# Reading a minibinder's interface with a ThuA domain protein

The target is a ThuA domain-containing protein from an unclassified Paenibacillus: MRIGVVCDDRWHPAETVRQGLKALELSGMTFNYMTEDTAWSADRMNEYPVTILTKSNCRSASDPSPWLTEDVQQSFVNYVEWGGGLFVIHSGTVGYANDPLFRQLVGGVFTHHPPSGEVTLQLEPSSSFHLNAESRTMTLIDEHYFIELDDKQAEVFMTSESIHGRQPAGWTRRQGNGRICVATPGHYVDVWQSPFYRSILQQGISWCAGEIEKITD

The starting binder has 94 residues: MKLIKIDADADFDADIDLEDLLDLVKDALEENYDEDDEDVDGYVFEFKNEDGDELLVYISDDYKKLMAEFISNDDGGFSALYNEDLDDDDLSLN

In silico complex, binder last:
């Protein structure tokens, strides 16, 4: 499966993402990165059945100007409504609080995080997205993302807890013919490479592609 | 894309309101204004306070879009402070 990856911001360079996704290539996934050198376009994104977005609302690591213009937001809406799968990871939730097309599409937005520390992830029951996992919980060192979750119909499949409180850490939405998955962990390479989180990422990609359904039996 | 980068020291914390942030931007723009800036796509301000905290501010070339982020020096805490559409009067430089 060919997956487009929109990445590279000041705090999350593309190399971290490449290292984090490396092991999933052994599962028959091919990742095509869209960074400053190989910029995003709607036509390029539309080539991929799944797009990972894991950069904030900036053009690149060296250019902090926002890139989610109304036309870009509309391109993401169209992509999903036409059947594309959008997986928003970590910093992909940052920077669109006042960009209503994109905010509505994703269903929630980052506000802040406290200093890095222990974050306990908890898998929750979900009717649309079921995870096959040996453990339902994992404690990691990460940035604990705080989220304004706007869509009351979004299915929260994962929560996060620290000394600072409890937050949604993963949710799914459907819109038109497409799917949206969000997962907020992922500041450090070690988080991406955790067997627990790697399995969640692999299954989230497959769900976005329409390859995983809830087991009814 | 051409962005003018402006570094400045300033007095602020994570609770800075939009009016005070706009005052910082106005002062920095007035100190760094260049008539040749007409081909500029926007401005990036990197403010640093006495504690070493950072306030990163983007302003579009037409002064109608603002984004601001706060980064704590001591512990790496981060806040997405503002993403605003500005009115014509918000950044009056004349």
């Amino acid at each position: 499966m060919r997956i487009g990856v929109v990445c590279d911001d000041r705090w999350h360079p593309a190399e971290t993402v490449r290292q984090g996704l490396k092991a999933l290539e052994l599962s028959g996934m091919t990742f095509n990165y869209m960074t400053e050198d190989t910029a995003w376009s709607a036509d390029r994104m539309n080539e991929y059945p799944v797009t990972i977005l894991t950069k904030s609302n900036c053009r690149s690591a060296s250019d902090p100007s926002p890139w989610l213009t109304e036309d870009v937001q509309q391109s993401f809406v169209n992509y999903v409504e036409w059947g594309g799968g959008l997986f928003v990871i970590h910093s992909g939730t940052v920077g669109y609080a006042n960009d209503p097309l994109f905010r509505q599409l994703v269903g929630g937005v980052f506000t802040h995080h406290p200093p890095s520390g222990e974050v306990t992830l908890q898998l929750e029951p979900s009717s649309s997205f079921h995870l096959n996992a040996e453990s339902r919980t994992m404690t990691l060192i990460d940035e604990h993302y705080f989220i304004e979750l706007d869509d009351k119909q979004a299915e929260v499949f994962m929560t996060s807890e620290s000394i600072h409180g409890r937050q949604p850490a993963g949710w799914t939405r459907r819109q038109g013919n497409g799917r949206i998955c969000v997962a907020t962990p992922g500041h450090y390479v070690d988080v991406w490479q955790s067997p627990f989180y790697r399995s969640i990422l692999q299954q989230g990609i497959s769900w976005c592609a329409g390859e995983i359904e809830k087991i009814t039996d | 894309m051409k962005l003018i980068k402006i570094d400045a020291d300033a007095d602020f914390d994570a609770d800075i309101d939009l009016e005070d942030l706009l005052d910082l931007v106005k002062d920095a723009l007035e100190e760094n204004y260049d008539e040749d800036d007409e081909d500029v796509d926007g401005y990036v301000f990197e403010f640093k306070n006495e504690d070493g905290d950072e306030l990163l501010v983007y302003i579009s070339d037409d002064y109608k879009k603002l984004m601001a982020e706060f980064i704590s020096n001591d512990d790496g805490g981060f806040s997405a402070l503002y993403n605003e559409d500005l009115d014509d009067d918000d950044l009056s430089l004349n």

The site combines a target strand, F110 to H113, with loops carrying R10 and W11, P64 to P66, G95 to D99, and P114 and P115. The binder's fifth strand pairs with that target strand, while its other strands face the loops.

Nothing here is measured in a laboratory: every structure and every effect on binding is a computed prediction. Each variant makes one replacement in the template, meaning the best design so far, and is compared with it.

## 1. E54->I

E54, on the binder's third strand, forms a salt bridge with target R10. Does isoleucine here do anything to predicted binding?

Result: Not really, it is neutral, and the template stays. I54 makes no lasting contact, so this salt bridge seems dispensable, perhaps because binder E46 also pairs with R10.

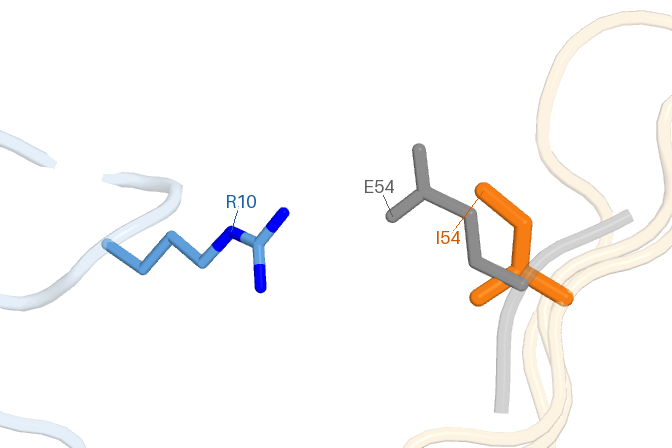
E54->I beside target R10, with the old side chain gray, the new one orange and target residues blue. Dashes in these pictures mark polar contacts in a single prediction; the text goes by what most predictions agree on, which may be fewer bonds.

## 2. K65->N

K65, on the binder's fourth strand, forms a salt bridge with target D99. Would asparagine strengthen the predicted grip?

Result: No, it weakens it, and the complex cannot be modelled reliably. Shorter and uncharged, asparagine cannot make that salt bridge, which may account for the loss.

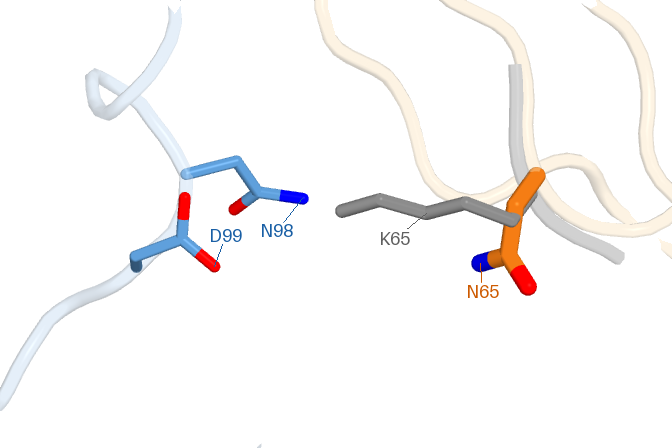
K65->N near target N98 and D99.

## 3. I71->P

Binder I71, also on the fourth strand, rests against target W11. Can proline be regarded as beneficial?

Result: No, it is predicted to be severely detrimental, and no dependable binding arrangement emerges. Proline lacks a backbone NH and fits strands poorly, so it probably disturbs the sheet as well as the hydrophobic contact.

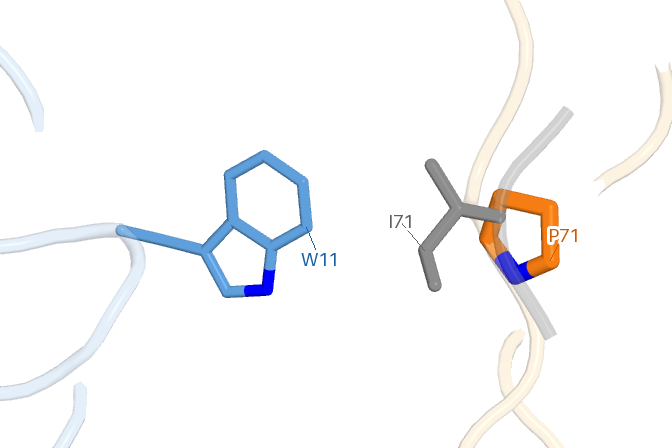
I71->P, overlaid on the earlier design's pose, beside target W11.

## 4. E69->A

E69, on the same binder strand, has no persistent contact with the target. Is predicted binding gained or reduced with alanine?

Result: Reduced, and sharply, with the binder's placement left uncertain. The contacts do not explain this.

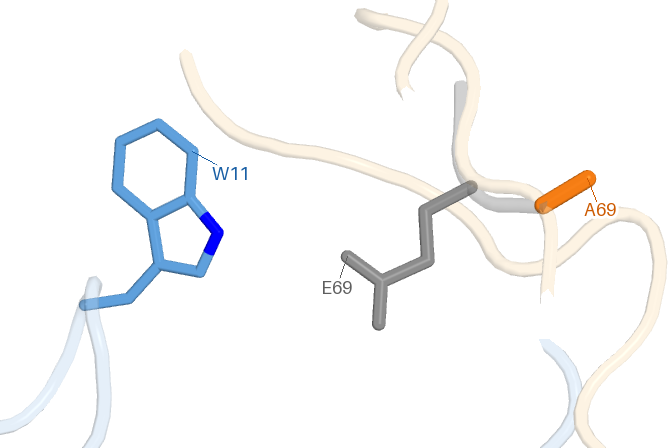
E69->A, overlaid on the earlier design's pose, near target W11.

## 5. N83->R

N83, on the binder's fifth strand, hydrogen-bonds to the backbone of target G95 and lies against N98. Is the arginine version a better binder than the template?

Result: No, it is predicted to be poorer, and its docking is unresolved. A short amide suits a nearby backbone group; arginine may be too long to take its place.

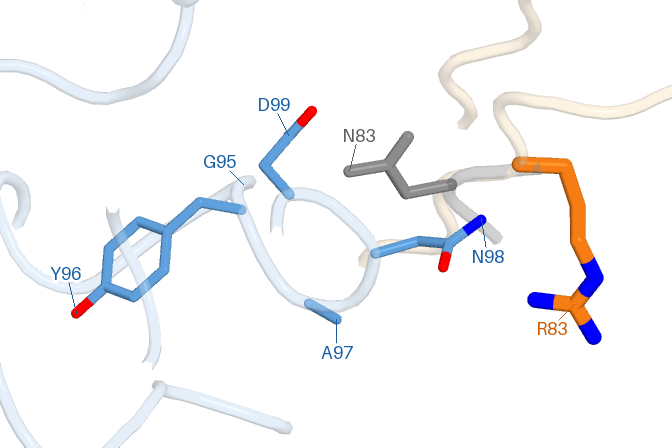
N83->R, overlaid on the earlier design's pose, with the target loop from G95 to D99.

## 6. L56->Q

L56, on the binder's third strand, only grazes target R10 and P64. Does glutamine send predicted binding up, down or nowhere?

Result: Up, and this variant becomes the template. Q56 settles against P64, while binder L3 loses contact with target S65. Glutamine may suit this polar neighbourhood by offering methylenes to the proline ring while ending in an amide.

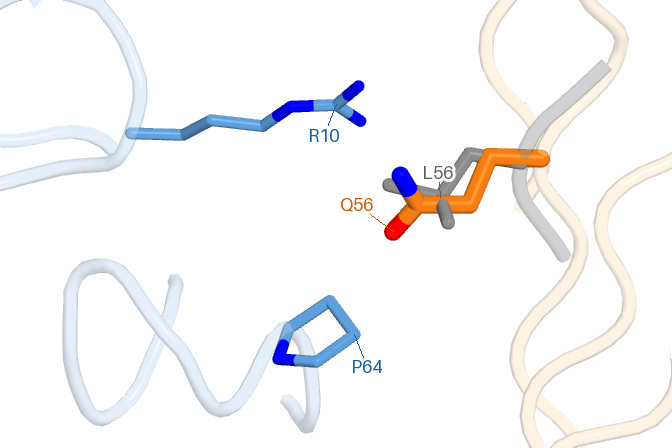
L56->Q with target R10 and P64.

## 7. G77->S

G77, on the binder's fifth strand, brushes target H113, P114 and P115. Does serine do anything to predicted binding?

Result: Yes, it strengthens it, and S77 joins Q56 in the template. The serine presses on P114, plausibly filling a small gap and steadying a flexible backbone. Elsewhere, binder L3 regains target S65 and binder D85 gains a hydrogen bond to target N98, while binder N83 loses hydrogen bonds to N98 and D99.

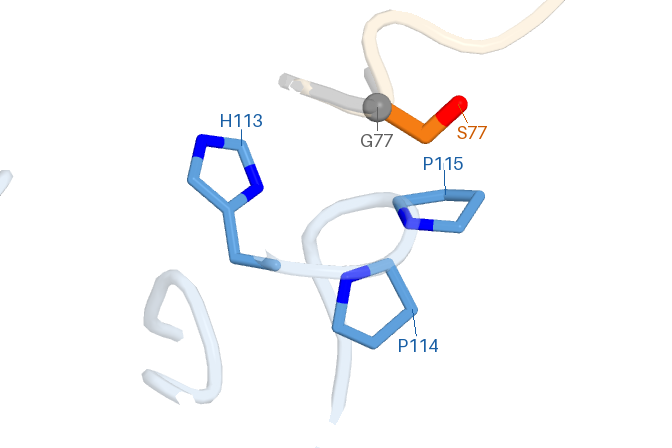
G77->S with target H113, P114 and P115.

## 8. F78->N

F78, on the binder's fifth strand, packs against target F110 and H113 and shares a backbone hydrogen bond with H113. Would asparagine strengthen the modelled grip?

Result: No, it weakens it greatly. N78 keeps both interactions with H113 but loses F110. A small polar group apparently cannot stand in for a ring against this aromatic surface.

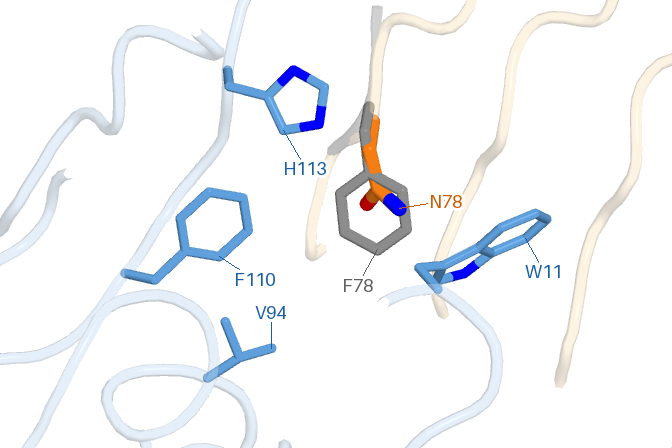
F78->N among target W11, V94, F110 and H113.

## 9. A80->W

A80, further along that binder strand, touches target F110 and pairs its backbone with T111. Can tryptophan be regarded as beneficial?

Result: No, the prediction is strongly detrimental. W80 keeps the backbone bond but trades F110 for target V94 and G95. Other contacts shift: binder E69 gains a salt bridge to target R10, for instance, while binder M67 loses G95 and binder D85 loses N98. The large ring probably forces a poorer fit.

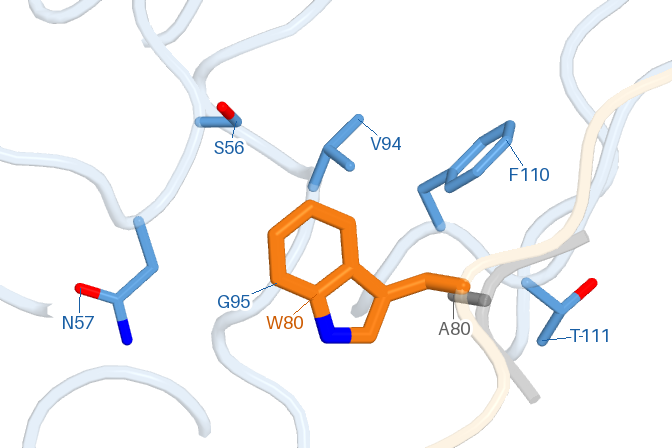
A80->W with target V94, G95, F110 and T111.

## 10. F78->Q

The template's F78 contacts both target F110 and H113. Is predicted binding gained or reduced with glutamine?

Result: Reduced, by a wide margin. Like asparagine, Q78 retains the packing and backbone bond with H113 but misses F110. Extra length brings no rescue, suggesting that the broad hydrophobic ring is what matters.

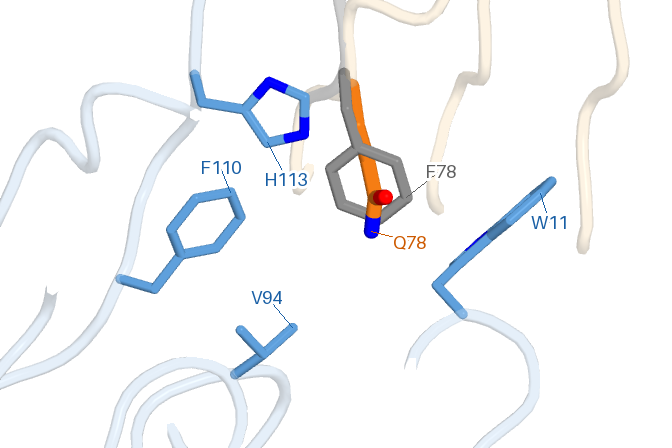
F78->Q among target W11, V94, F110 and H113.

## 11. D85->S

D85, on the binder's fifth strand, hydrogen-bonds to target N98. Does serine make a better binder?

Result: No, a poorer one is predicted. S85 holds no regular contact, probably being too short to reach N98. Binder K65 gains a salt bridge to target D99, and binder N83 gains hydrogen bonds to N98 and D99, but these do not compensate.

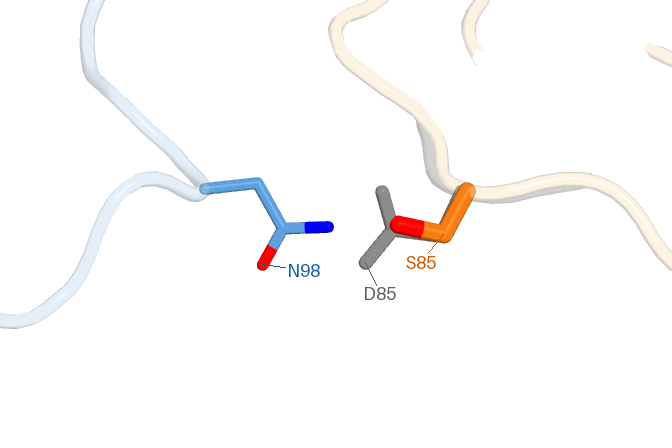
D85->S beside target N98.

## 12. A80->R

Binder A80 sets its methyl against target F110 and its backbone beside T111. Up, down or flat: what is predicted for arginine?

Result: Far down, with no trustworthy model of the complex. Arginine and tryptophan differ in chemistry but share bulk, so lack of room is the likely explanation.

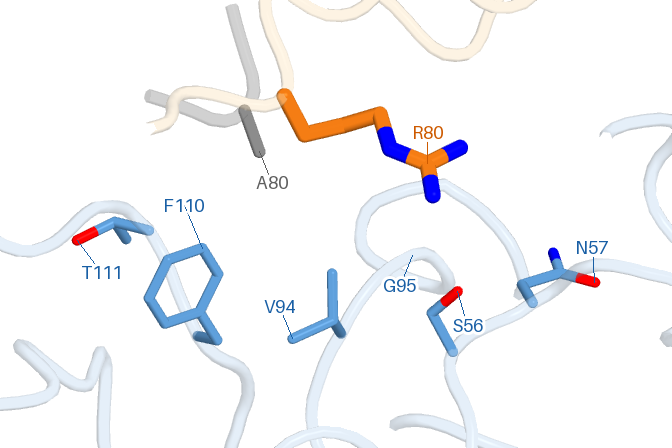
A80->R with target V94, G95, F110 and T111.

## 13. S77->I

Binder S77 lies against target P114. Does isoleucine do anything to predicted binding?

Result: Yes, it weakens it drastically. I77 contacts target H112 instead. Binder D75 loses target P115 and binder E54 loses R10, although binder N83 gains a backbone hydrogen bond to N98. The branched side chain may push the binder away from the two prolines.

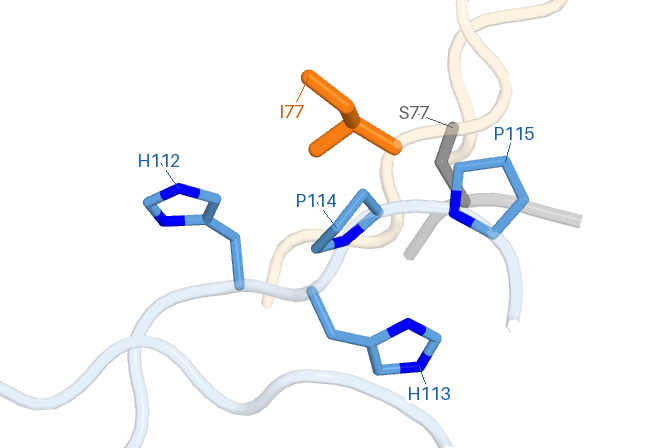
S77->I with target H112 through P115.

## 14. D85->L

The template retains the hydrogen bond from D85 to target N98. Would leucine strengthen the predicted grip?

Result: No, it weakens it. L85 only skims N98 and has no polar group to offer its amide. Taken with serine, this suggests a need for both reach and hydrogen bonding.

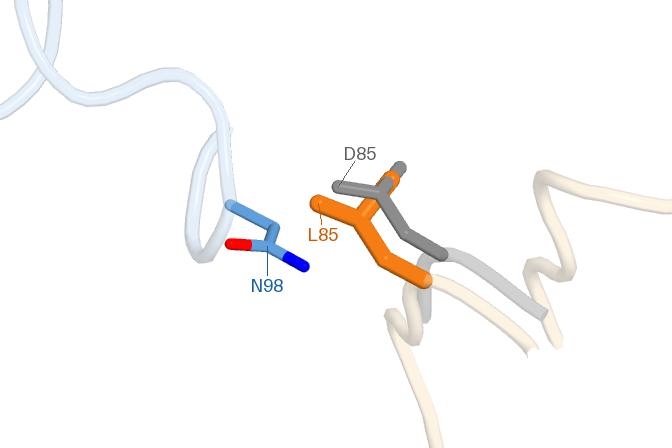
D85->L beside target N98.

## 15. S77->M

Binder S77 again starts in contact with target P114. Can a flexible, unbranched methionine be regarded as beneficial?

Result: No, it is predicted to be highly detrimental. M77 makes only glancing contact with target H113, P114 and P115. Branching therefore cannot be the whole story; this spot seems to suit a small side chain.

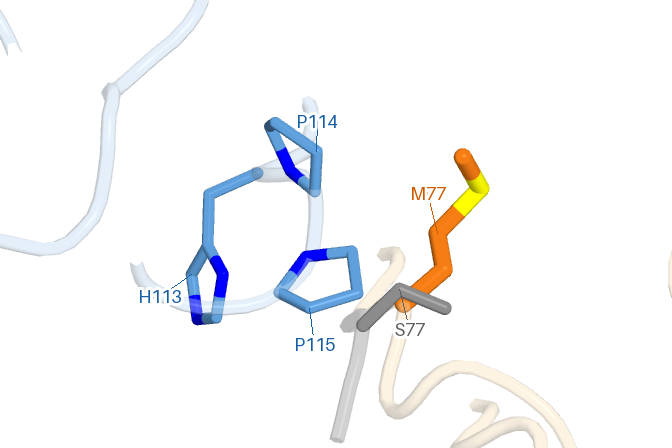
S77->M with target H113, P114 and P115.

## 16. E46->A

E46, on the binder's second strand, began with a salt bridge to target R10 but only grazes it in the current template. Is predicted binding gained or reduced with alanine?

Result: Reduced. A46 has no lasting contact, and new contacts from binder M67 to target N57 and from binder N83 to target N98 and D99 do not make up for it. A negative charge near R10 may help even without a steady bridge.

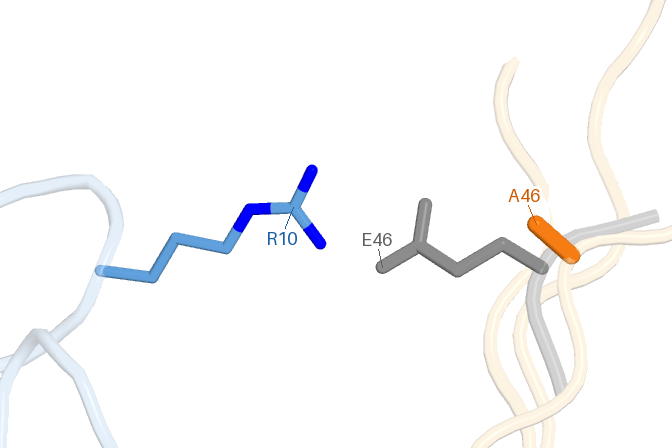
E46->A near target R10.

## 17. Y58->W

Y58, on the binder's third strand, covers target S65 and P66. Is the tryptophan version a better binder than the template?

Result: Yes, it is predicted to be better, and it becomes the template. W58 meets the same two residues, plausibly with more ring surface against the proline. Binder K5 gains a hydrogen bond to the backbone of target S62, and binder Q56 renews its contact with P64, while binder L3 loses S65.

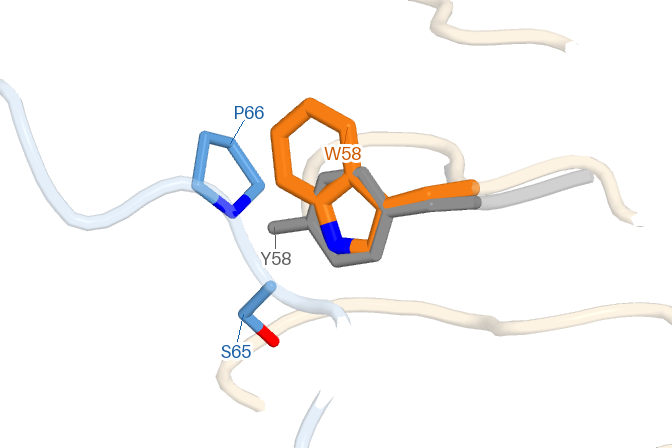
Y58->W with target S65 and P66.

## The best design

The best design carries L56->Q, G77->S and Y58->W. Its interface is modelled with confidence, and it is predicted to bind far better than the starting design.

Its sequence is: MKLIKIDADADFDADIDLEDLLDLVKDALEENYDEDDEDVDGYVFEFKNEDGDELQVWISDDYKKLMAEFISNDDGSFSALYNEDLDDDDLSLN

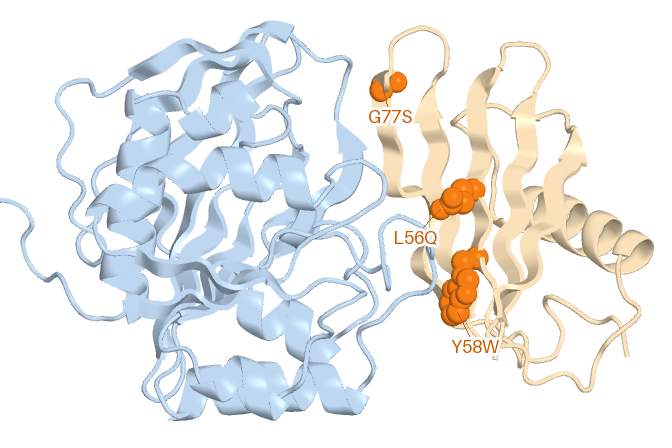
The final complex, with the target pale blue, the binder pale orange and side chains that differ from the start as orange spheres.

## What this target wants

Along the target strand, the predictions favor backbone pairing from binder positions 78 and 80, with phenylalanine at 78 against F110 and H113 and a small alanine at 80. Beside target P114, they favor serine at binder 77. Polar amides at 78 and bulk at 77 or 80 are heavily penalized.

On the target's P64 to P66 loop, they favor glutamine at binder 56 and a broad aromatic at 58. At the G95 to N98 loop, they favor the short hydrogen-bonding side chains of binder N83 and D85. Against target W11, they favor binder I71 over a strand-disrupting proline.

Charges need individual judgment. Binder E54 appears replaceable despite its salt bridge, whereas the predictions favor keeping E46, K65 and E69, although none holds a steady target contact in the final model.